Minibinder variants against the flagellar secretion chaperone FliS

The site on FliS, a flagellar secretion chaperone from Burkholderiales, poses a problem of mixed chemistry. Its helices present leucines, isoleucines, valines and alanines alongside glutamates and arginines. A binder has to cover the nonpolar surface while leaving the charged groups with either water or a suitable partner.

Target sequence: MVSSPFGRAQQFARMYAQVGLETEVEAASPHQLVLMLFDGFLESVGRARLAMQAKLIEVKCQQIGRAVRILDEGLRAALDLEAGGDVAHNLHALYSYVISRLTLANLRNDVSILEEADRLIRPIREAWVEIGPQVARGARA

Starting sequence of the 66-residue minibinder: MVDVSGFSDEEKYEYYQKVVKNFRKDLRERAKKGKTEKESDSMISFEELGKIWRFVKRVVLGLEDE

Backbone model:
Amino acid sequence: MVSSPFGRAQQFARMYAQVGLETEVEAASPHQLVLMLFDGFLESVGRARLAMQAKLIEVKCQQIGRAVRILDEGLRAALDLEAGGDVAHNLHALYSYVISRLTLANLRNDVSILEEADRLIRPIREAWVEIGPQVARGARA
Amino acid sequence: MVDVSGFSDEEKYEYYQKVVKNFRKDLRERAKKGKTEKESDSMISFEELGKIWRFVKRVVLGLEDE
């Protein structure tokens, strides 16, 4: 017996999920793109915390790096400081602060700093959801 | 924007918790005046949107571009 039926089914599901995600991104509104950035960031911080606690150093560094890139190249880069006024400036400063804290968390292996980052960004994500088109919570699983 | 360069790490964290609280309050007030996607879009640079779209595809979702 050369392969597990579970491995093949998982491979096919991964392929179909990737195609679906690519199509969704190409059709995504600006609000949806920003929401994907928040969710990706929070996922990476969570994975970094688990990796740090498990002493998986390479995974920790990879996930913190991904979280920093999402903030820097995604969320912070997406801000329109001219049109967004004080709100955009405050978000820009918040994102810059979190980037520097994540770099420090990585250097010091300090889980509490990762937890701080989650506590700062998660409420921003929730507020972002509040002002956009409603997402059906019951259909998500 | 407040200059926090002289703040301790604890003071910076407390300040940014206030920023988060004020952001939620400001969004709720904007929603009462006229809830639209235009208000959320005013914070997003459309010049950068194409780069953000490609970034989300590559980095957030892990999809390869050939």

All structures and outcomes here are computed predictions, untested by experiment.

The starting binder has two helices joined by a loop. Helix 1 lays Y13, Y16, V20, F23 and L27 along a target surface that includes L94, Y97, L120, I124 and I131. The loop makes backbone hydrogen bonds with target A78, D80 and G84. Helix 2 sets I52, W53, F55 and V56 against the region around target V25, L33, L37 and G74. Each variant is built on, and compared with, the best design so far, called the incumbent.

Modeling suggests that F55W loosens binding relative to the starting design. In helix 2, F55 rests against target L37, R69, I70, E73 and G74. The larger indole may be hard to accommodate there, but the variant has no reliably predicted pose in which to check this. The starting design remains the incumbent.

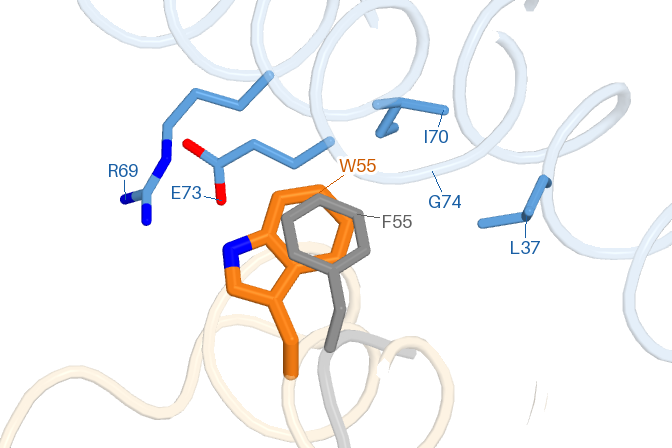
F55W beside target L37, R69, I70, E73 and G74, with the old side chain in gray, the new one in orange and target residues in blue. Throughout, dashed lines are the polar contacts of just the one model drawn; some don't hold up in repeat predictions, and the text doesn't count them.

The F23N variant is predicted to bind more loosely than the incumbent. F23, in helix 1, covers a hydrophobic patch of target V87, L91, I124 and A127. A small, polar asparagine would probably bury less of that surface and find few partners for its amide, although no dependable pose is available to show it. F23 stays.

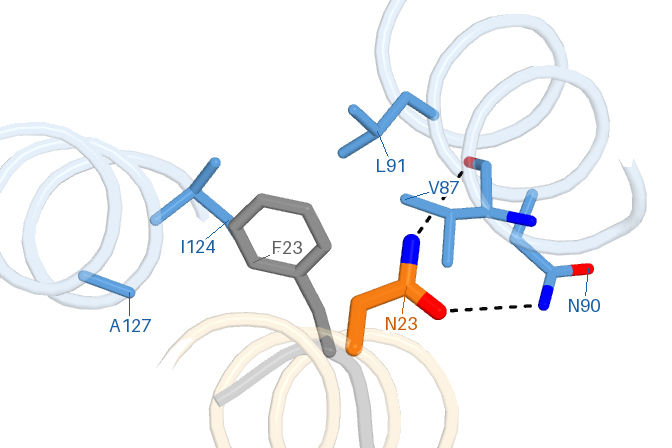
F23N with target V87, N90, L91, I124 and A127.

Predicted affinity stays about the same when R28F and V59Q are made together. In helix 1, R28 forms a salt bridge with target E130, whereas phenylalanine simply lies against E130 and I131. In helix 2, the backbone hydrogen bond from V59 to target R66 is lost, and glutamine only grazes R66 and R69. Binder A31 gains contact with target I131, while binder W53 loses its hydrogen bond to target V25. New packing may offset the lost polar bonds. Neither substitution is kept.

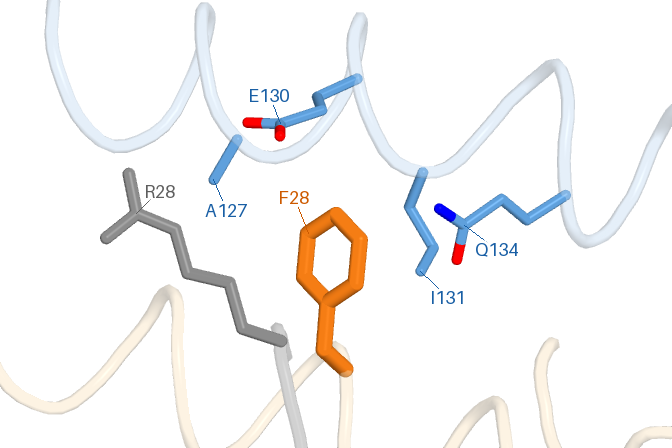
R28F with target A127, E130, I131 and Q134.

F23W is expected to weaken affinity for the target. Tryptophan preserves the aromatic character that F23 brings to target V87, L91, I124 and A127, yet the variant cannot be placed with confidence. Since asparagine also fares worse, the patch seems to select for size and shape as well as hydrophobicity. Phenylalanine is retained.

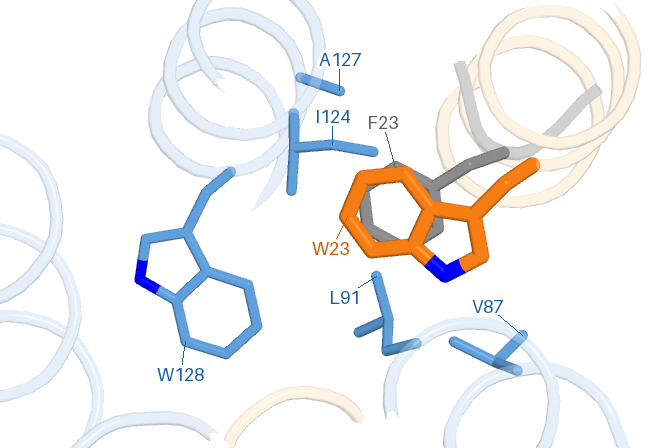
F23W with target V87, L91, I124, A127 and W128.

The predicted effect of L63I is unfavorable for binding. L63 lies in the tail after helix 2, against target Q18, L21 and E22. Isoleucine has the same volume but branches closer to the backbone, which could spoil that fit. With no trustworthy pose for the variant, this remains a guess, and leucine stays.

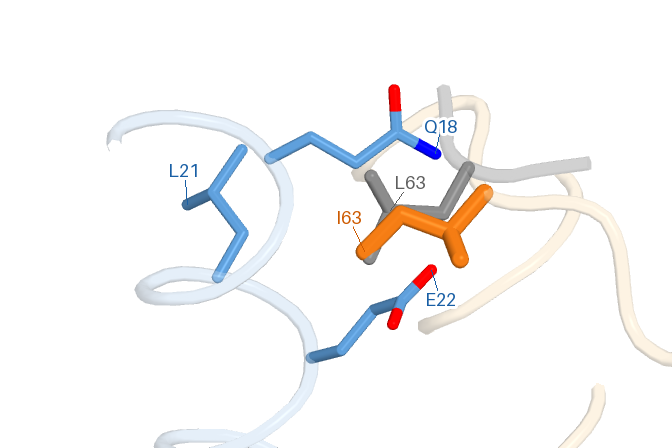
L63I with target Q18, L21 and E22.

Computed against the incumbent, W53K is strongly positive for binding. The helix 2 tryptophan contacts target V25, E26 and L33 and donates a hydrogen bond to the V25 backbone. Lysine keeps these neighbors and bonds to the E26 backbone instead. A turn away, binder K57 gains contact with target V25 and a salt bridge to E26. A flexible, positive side chain plausibly suits this acidic edge, with its methylene groups still covering the nonpolar part. The W53K variant becomes the incumbent.

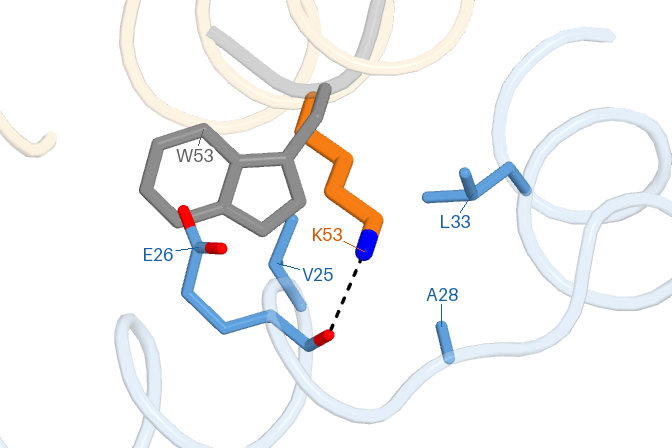
W53K with target V25, E26, A28 and L33.

The modeled complex suggests that D9P with K12Y loosens binding. Both sit early in helix 1. Proline gives up the salt bridge from D9 to target R101 and makes no lasting contact of its own. Tyrosine keeps the contact of K12 with target Y97 and adds L120. Nearby, binder Y16 gains a hydrogen bond to the target L120 backbone, but binder Y13 loses its hydrogen bonds to target Y97 and R119 and its contact with E116. The polar losses may outweigh the gains, though neither substitution can be blamed alone. Both are dropped.

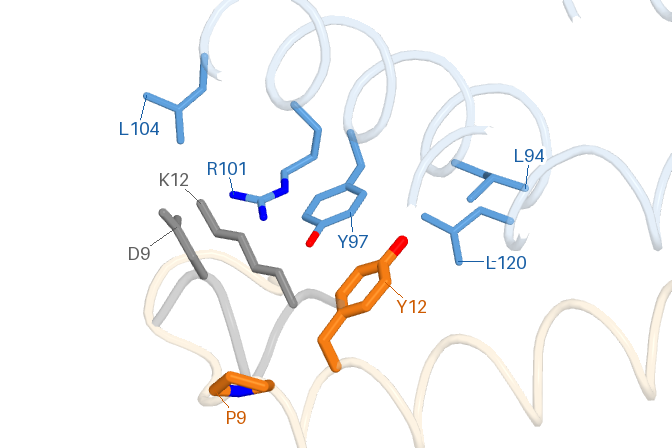
D9P and K12Y with target L94, Y97, R101, L104 and L120.

The S42H variant is predicted to bind on par with the incumbent. In the loop, S42 makes a backbone hydrogen bond with target G84, while histidine has no persistent target contact. Binder I44 also trades target W128 for A78. The loop appears able to absorb this rearrangement, and the incumbent stands.

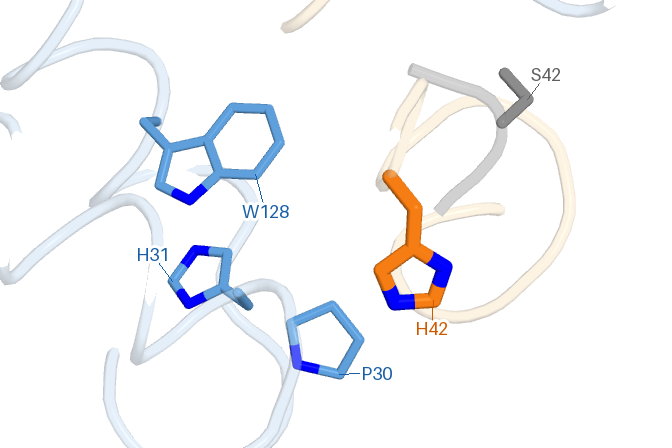
S42H with target P30, H31 and W128, the old binder superimposed on the new pose.

Predicted affinity for the I52Y variant is essentially unchanged. I52, in helix 2, touches target L33, G74 and A78, and tyrosine retains only A78. Binder F55 also loses target R69, and binder Y13 its hydrogen bond to target Y97. The contacts do not explain why these losses cost so little. The substitution is not carried forward.

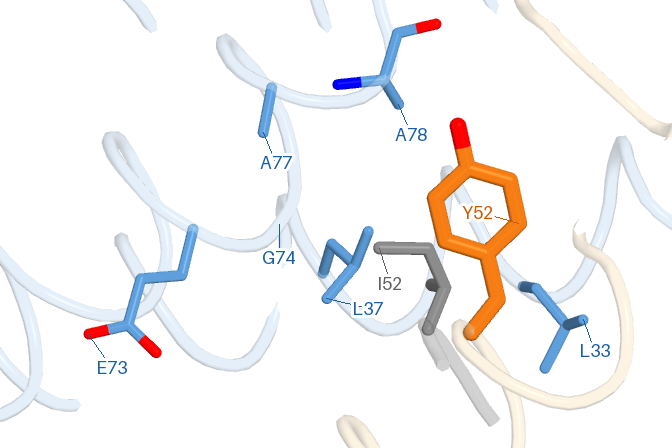
I52Y with target L33, L37, E73, G74, A77 and A78.

Y16L is expected to weaken affinity sharply. The ring of Y16 extends from helix 1 across target A93, L94, Y97 and L120, whereas leucine reaches only L94 and L120. The salt bridge from binder D9 to target R101 also disappears, as do the contacts of binder Y13 with target Y97 and E116. The tyrosine probably both fills its own site and helps seat this end of the helix, and it is retained.

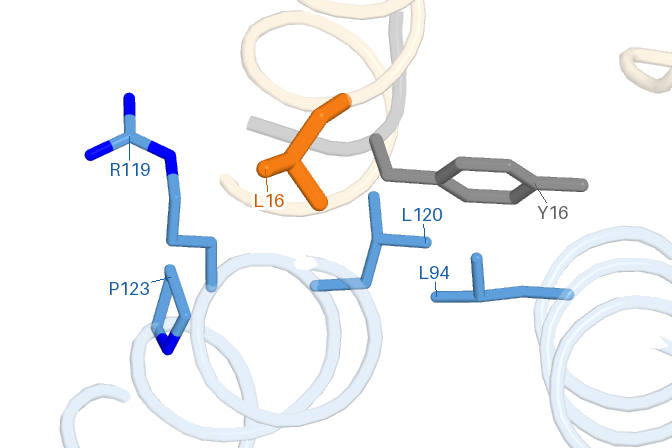
Y16L with target L94, R119, L120 and P123, the old binder superimposed on the new pose.

The modeled effect of I44L is neutral for binding. This loop isoleucine sits among target P30, V34 and W128. Leucine keeps them all and adds A78, and binder M1 picks up target A93. The hydrophobic site seems to accept either branching pattern, and the incumbent is unchanged.

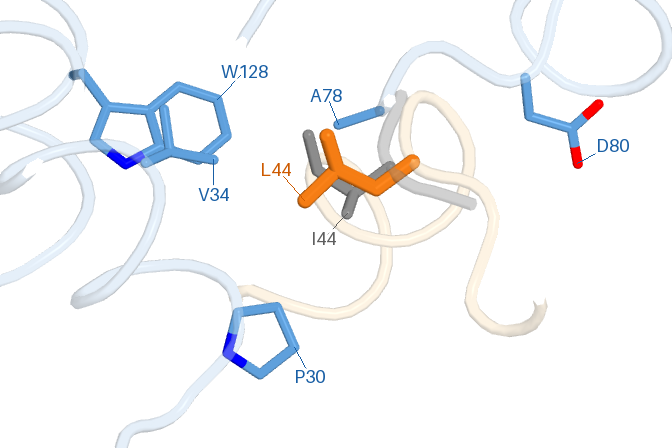
I44L with target P30, V34, A78, D80 and W128.

For Y13R with E48Y, the computed outcome is flat. In helix 1, arginine keeps the contact of Y13 with target E116 but loses L120 and the hydrogen bonds to Y97 and R119. In helix 2, E48 only brushes target A77, while tyrosine settles against A77 and A78. Binder D9 loses its salt bridge, and binder R30 gains hydrogen bonds to the backbone of target A83 and G84. Gains and losses may cancel, so neither substitution is shown to be neutral alone. Neither is kept.

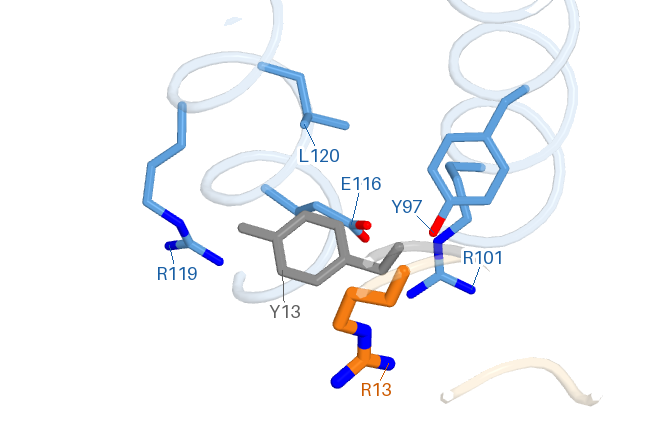
Y13R with target Y97, R101, E116, R119 and L120.

The modeled complex suggests that D41F tightens binding. The loop aspartate has no stable contact with the target, whereas phenylalanine lies against target H31, W128, I131 and V135. Among other shifts, binder D26 gains target V87 and binder L27 gains target W128, which binder S40 loses. Covering this largely nonpolar patch is the likely source of the improvement. D41F joins W53K in the incumbent.

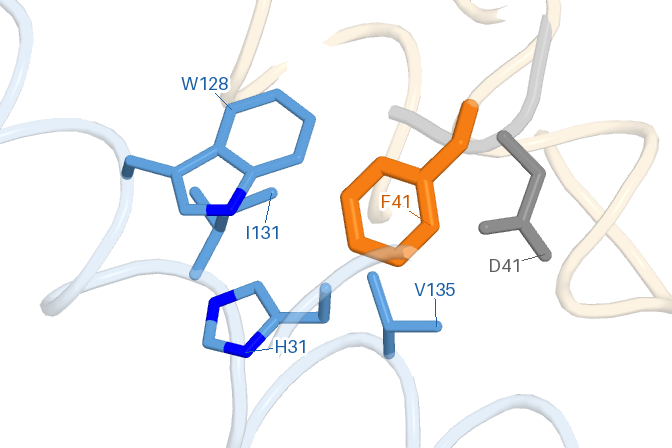
D41F with target H31, W128, I131 and V135.

F55W, now made on a binder carrying K53 and F41, is predicted to bind about as well as the incumbent. Tryptophan keeps the contacts of F55 with target L37, R69, I70, E73 and G74 and adds a hydrogen bond to E73. Binder I52 loses target G74 and A78, while binder L49 gains target V34 and A78. The same substitution fares worse in the starting design, so its cost seems to depend on the rest of the binder and cannot be put down to ring size alone. F55 stays.

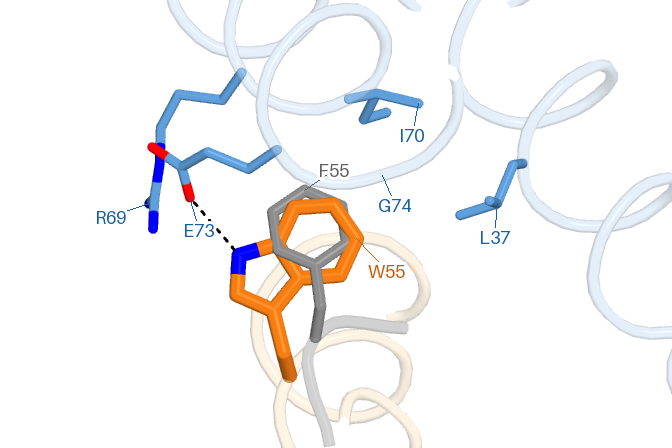
F55W with target L37, R69, I70, E73 and G74.

Predicted affinity goes up for the variant combining M1P and S40I. At the N terminus, proline touches target H89, as methionine does. In the loop, S40 contacts target V135, while isoleucine only skims I131. Binder R30 loses its hydrogen bond to target G84 and its contact with V87. These contacts do not account for the gain, and neither substitution is tested alone. Both pass into the incumbent.

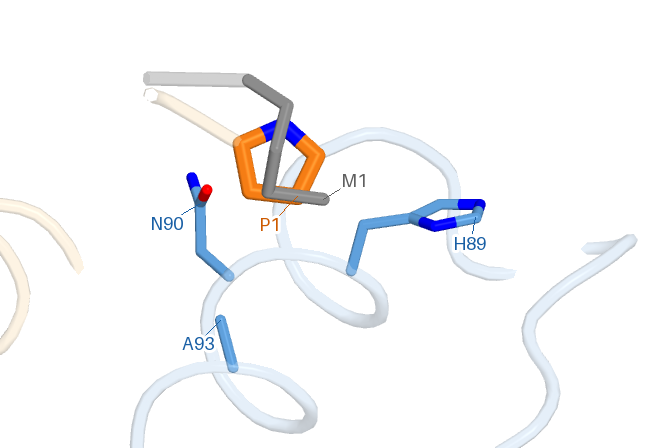
M1P with target H89, N90 and A93.

E48A is expected to leave affinity as it is. Glutamate and alanine alike make only glancing contact with target A77, which suggests that this helix 2 side chain contributes little. Elsewhere, binder R24 and L49 gain target P123 and L33, respectively, and binder I44 loses target V34. The incumbent keeps E48.

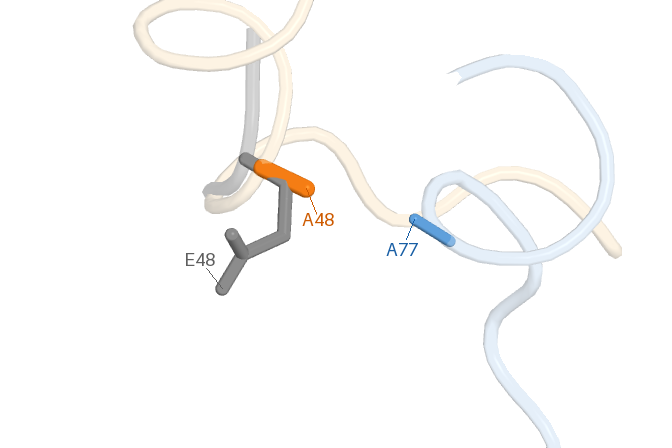
E48A with target A77.

The predicted effect of I52N on binding is neutral. Isoleucine rests on target G74 and A78, and asparagine replaces that packing with a hydrogen bond to the G74 backbone. Farther off, binder R24 gains target P123 and loses a salt bridge to E130. Glycine leaves its backbone accessible, which may let a polar contact stand in for a nonpolar one. I52 is retained.

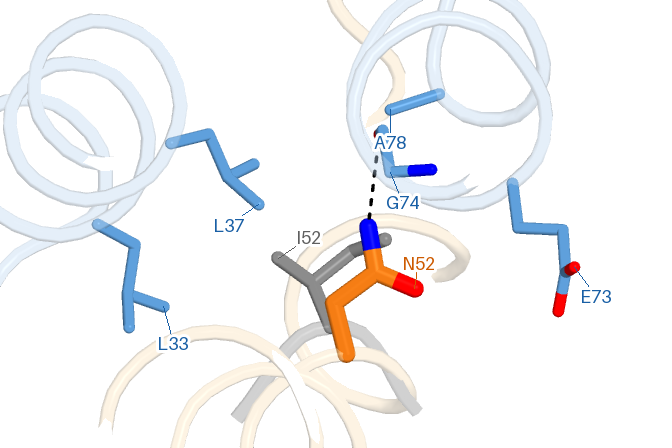
I52N with target L33, L37, E73, G74 and A78.

Computed against the incumbent, L27V with F41M is positive for binding. In helix 1, L27 contacts target A127, W128 and I131, and the shorter valine keeps only I131. In the loop, methionine retains the contacts of F41 with target H31 and W128, gives up I131, and adds P30 and V135. Binder R30 regains target G84 and V87, and binder P1 reaches target A93. The two new side chains may share the surface around target W128 more comfortably, but their contributions cannot be separated. Both are kept.

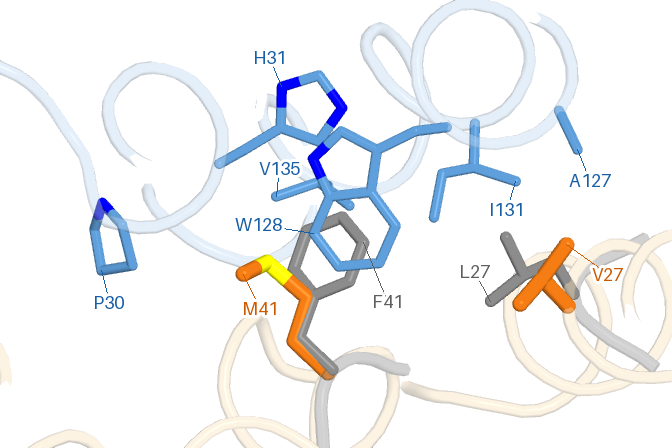
L27V and F41M with target P30, H31, A127, W128, I131 and V135.

This variant is the best of the series. It differs from the start by M1P, L27V, S40I, D41M and W53K, has a confidently modeled interface, and is predicted to bind far better than the starting design.

Final sequence: PVDVSGFSDEEKYEYYQKVVKNFRKDVRERAKKGKTEKEIMSMISFEELGKIKRFVKRVVLGLEDE

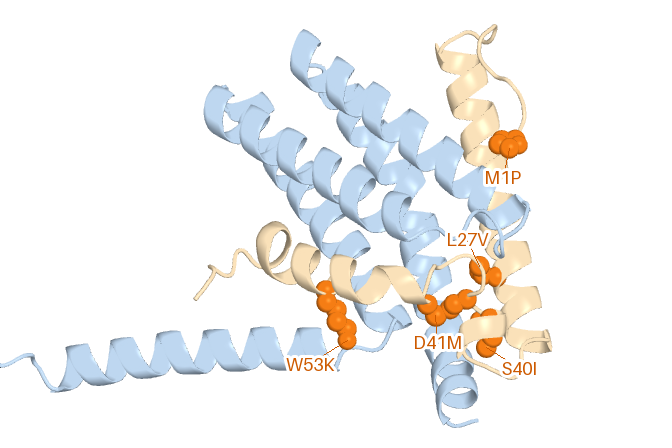
The whole final complex, with the target in pale blue, the binder in pale orange and the side chains that differ from the start as orange spheres.

The predictions favor a binder whose first helix carries well-fitted aromatic rings: tyrosine at 16, against target A93, L94, Y97 and L120, and phenylalanine at 23, against target V87, L91, I124 and A127. On helix 2 they strongly favor lysine over tryptophan at 53, beside target E26, while phenylalanine at 55 does at least as well as tryptophan. In the loop they favor a hydrophobic side chain at 41 to cover target H31 and W128, either phenylalanine or, better, methionine paired with valine at 27. Proline at 1 and isoleucine at 40 are favored as a pair, for reasons that remain unclear.

Binder positions 42, 44, 48 and 52 tolerate the substitutions tried, with no predicted gain. The changes to avoid are leucine at 16 above all, a small polar residue or a larger ring at 23, isoleucine in place of leucine at 63, and the combination of D9P and K12Y, which removes polar bonds to target Y97, R101 and R119.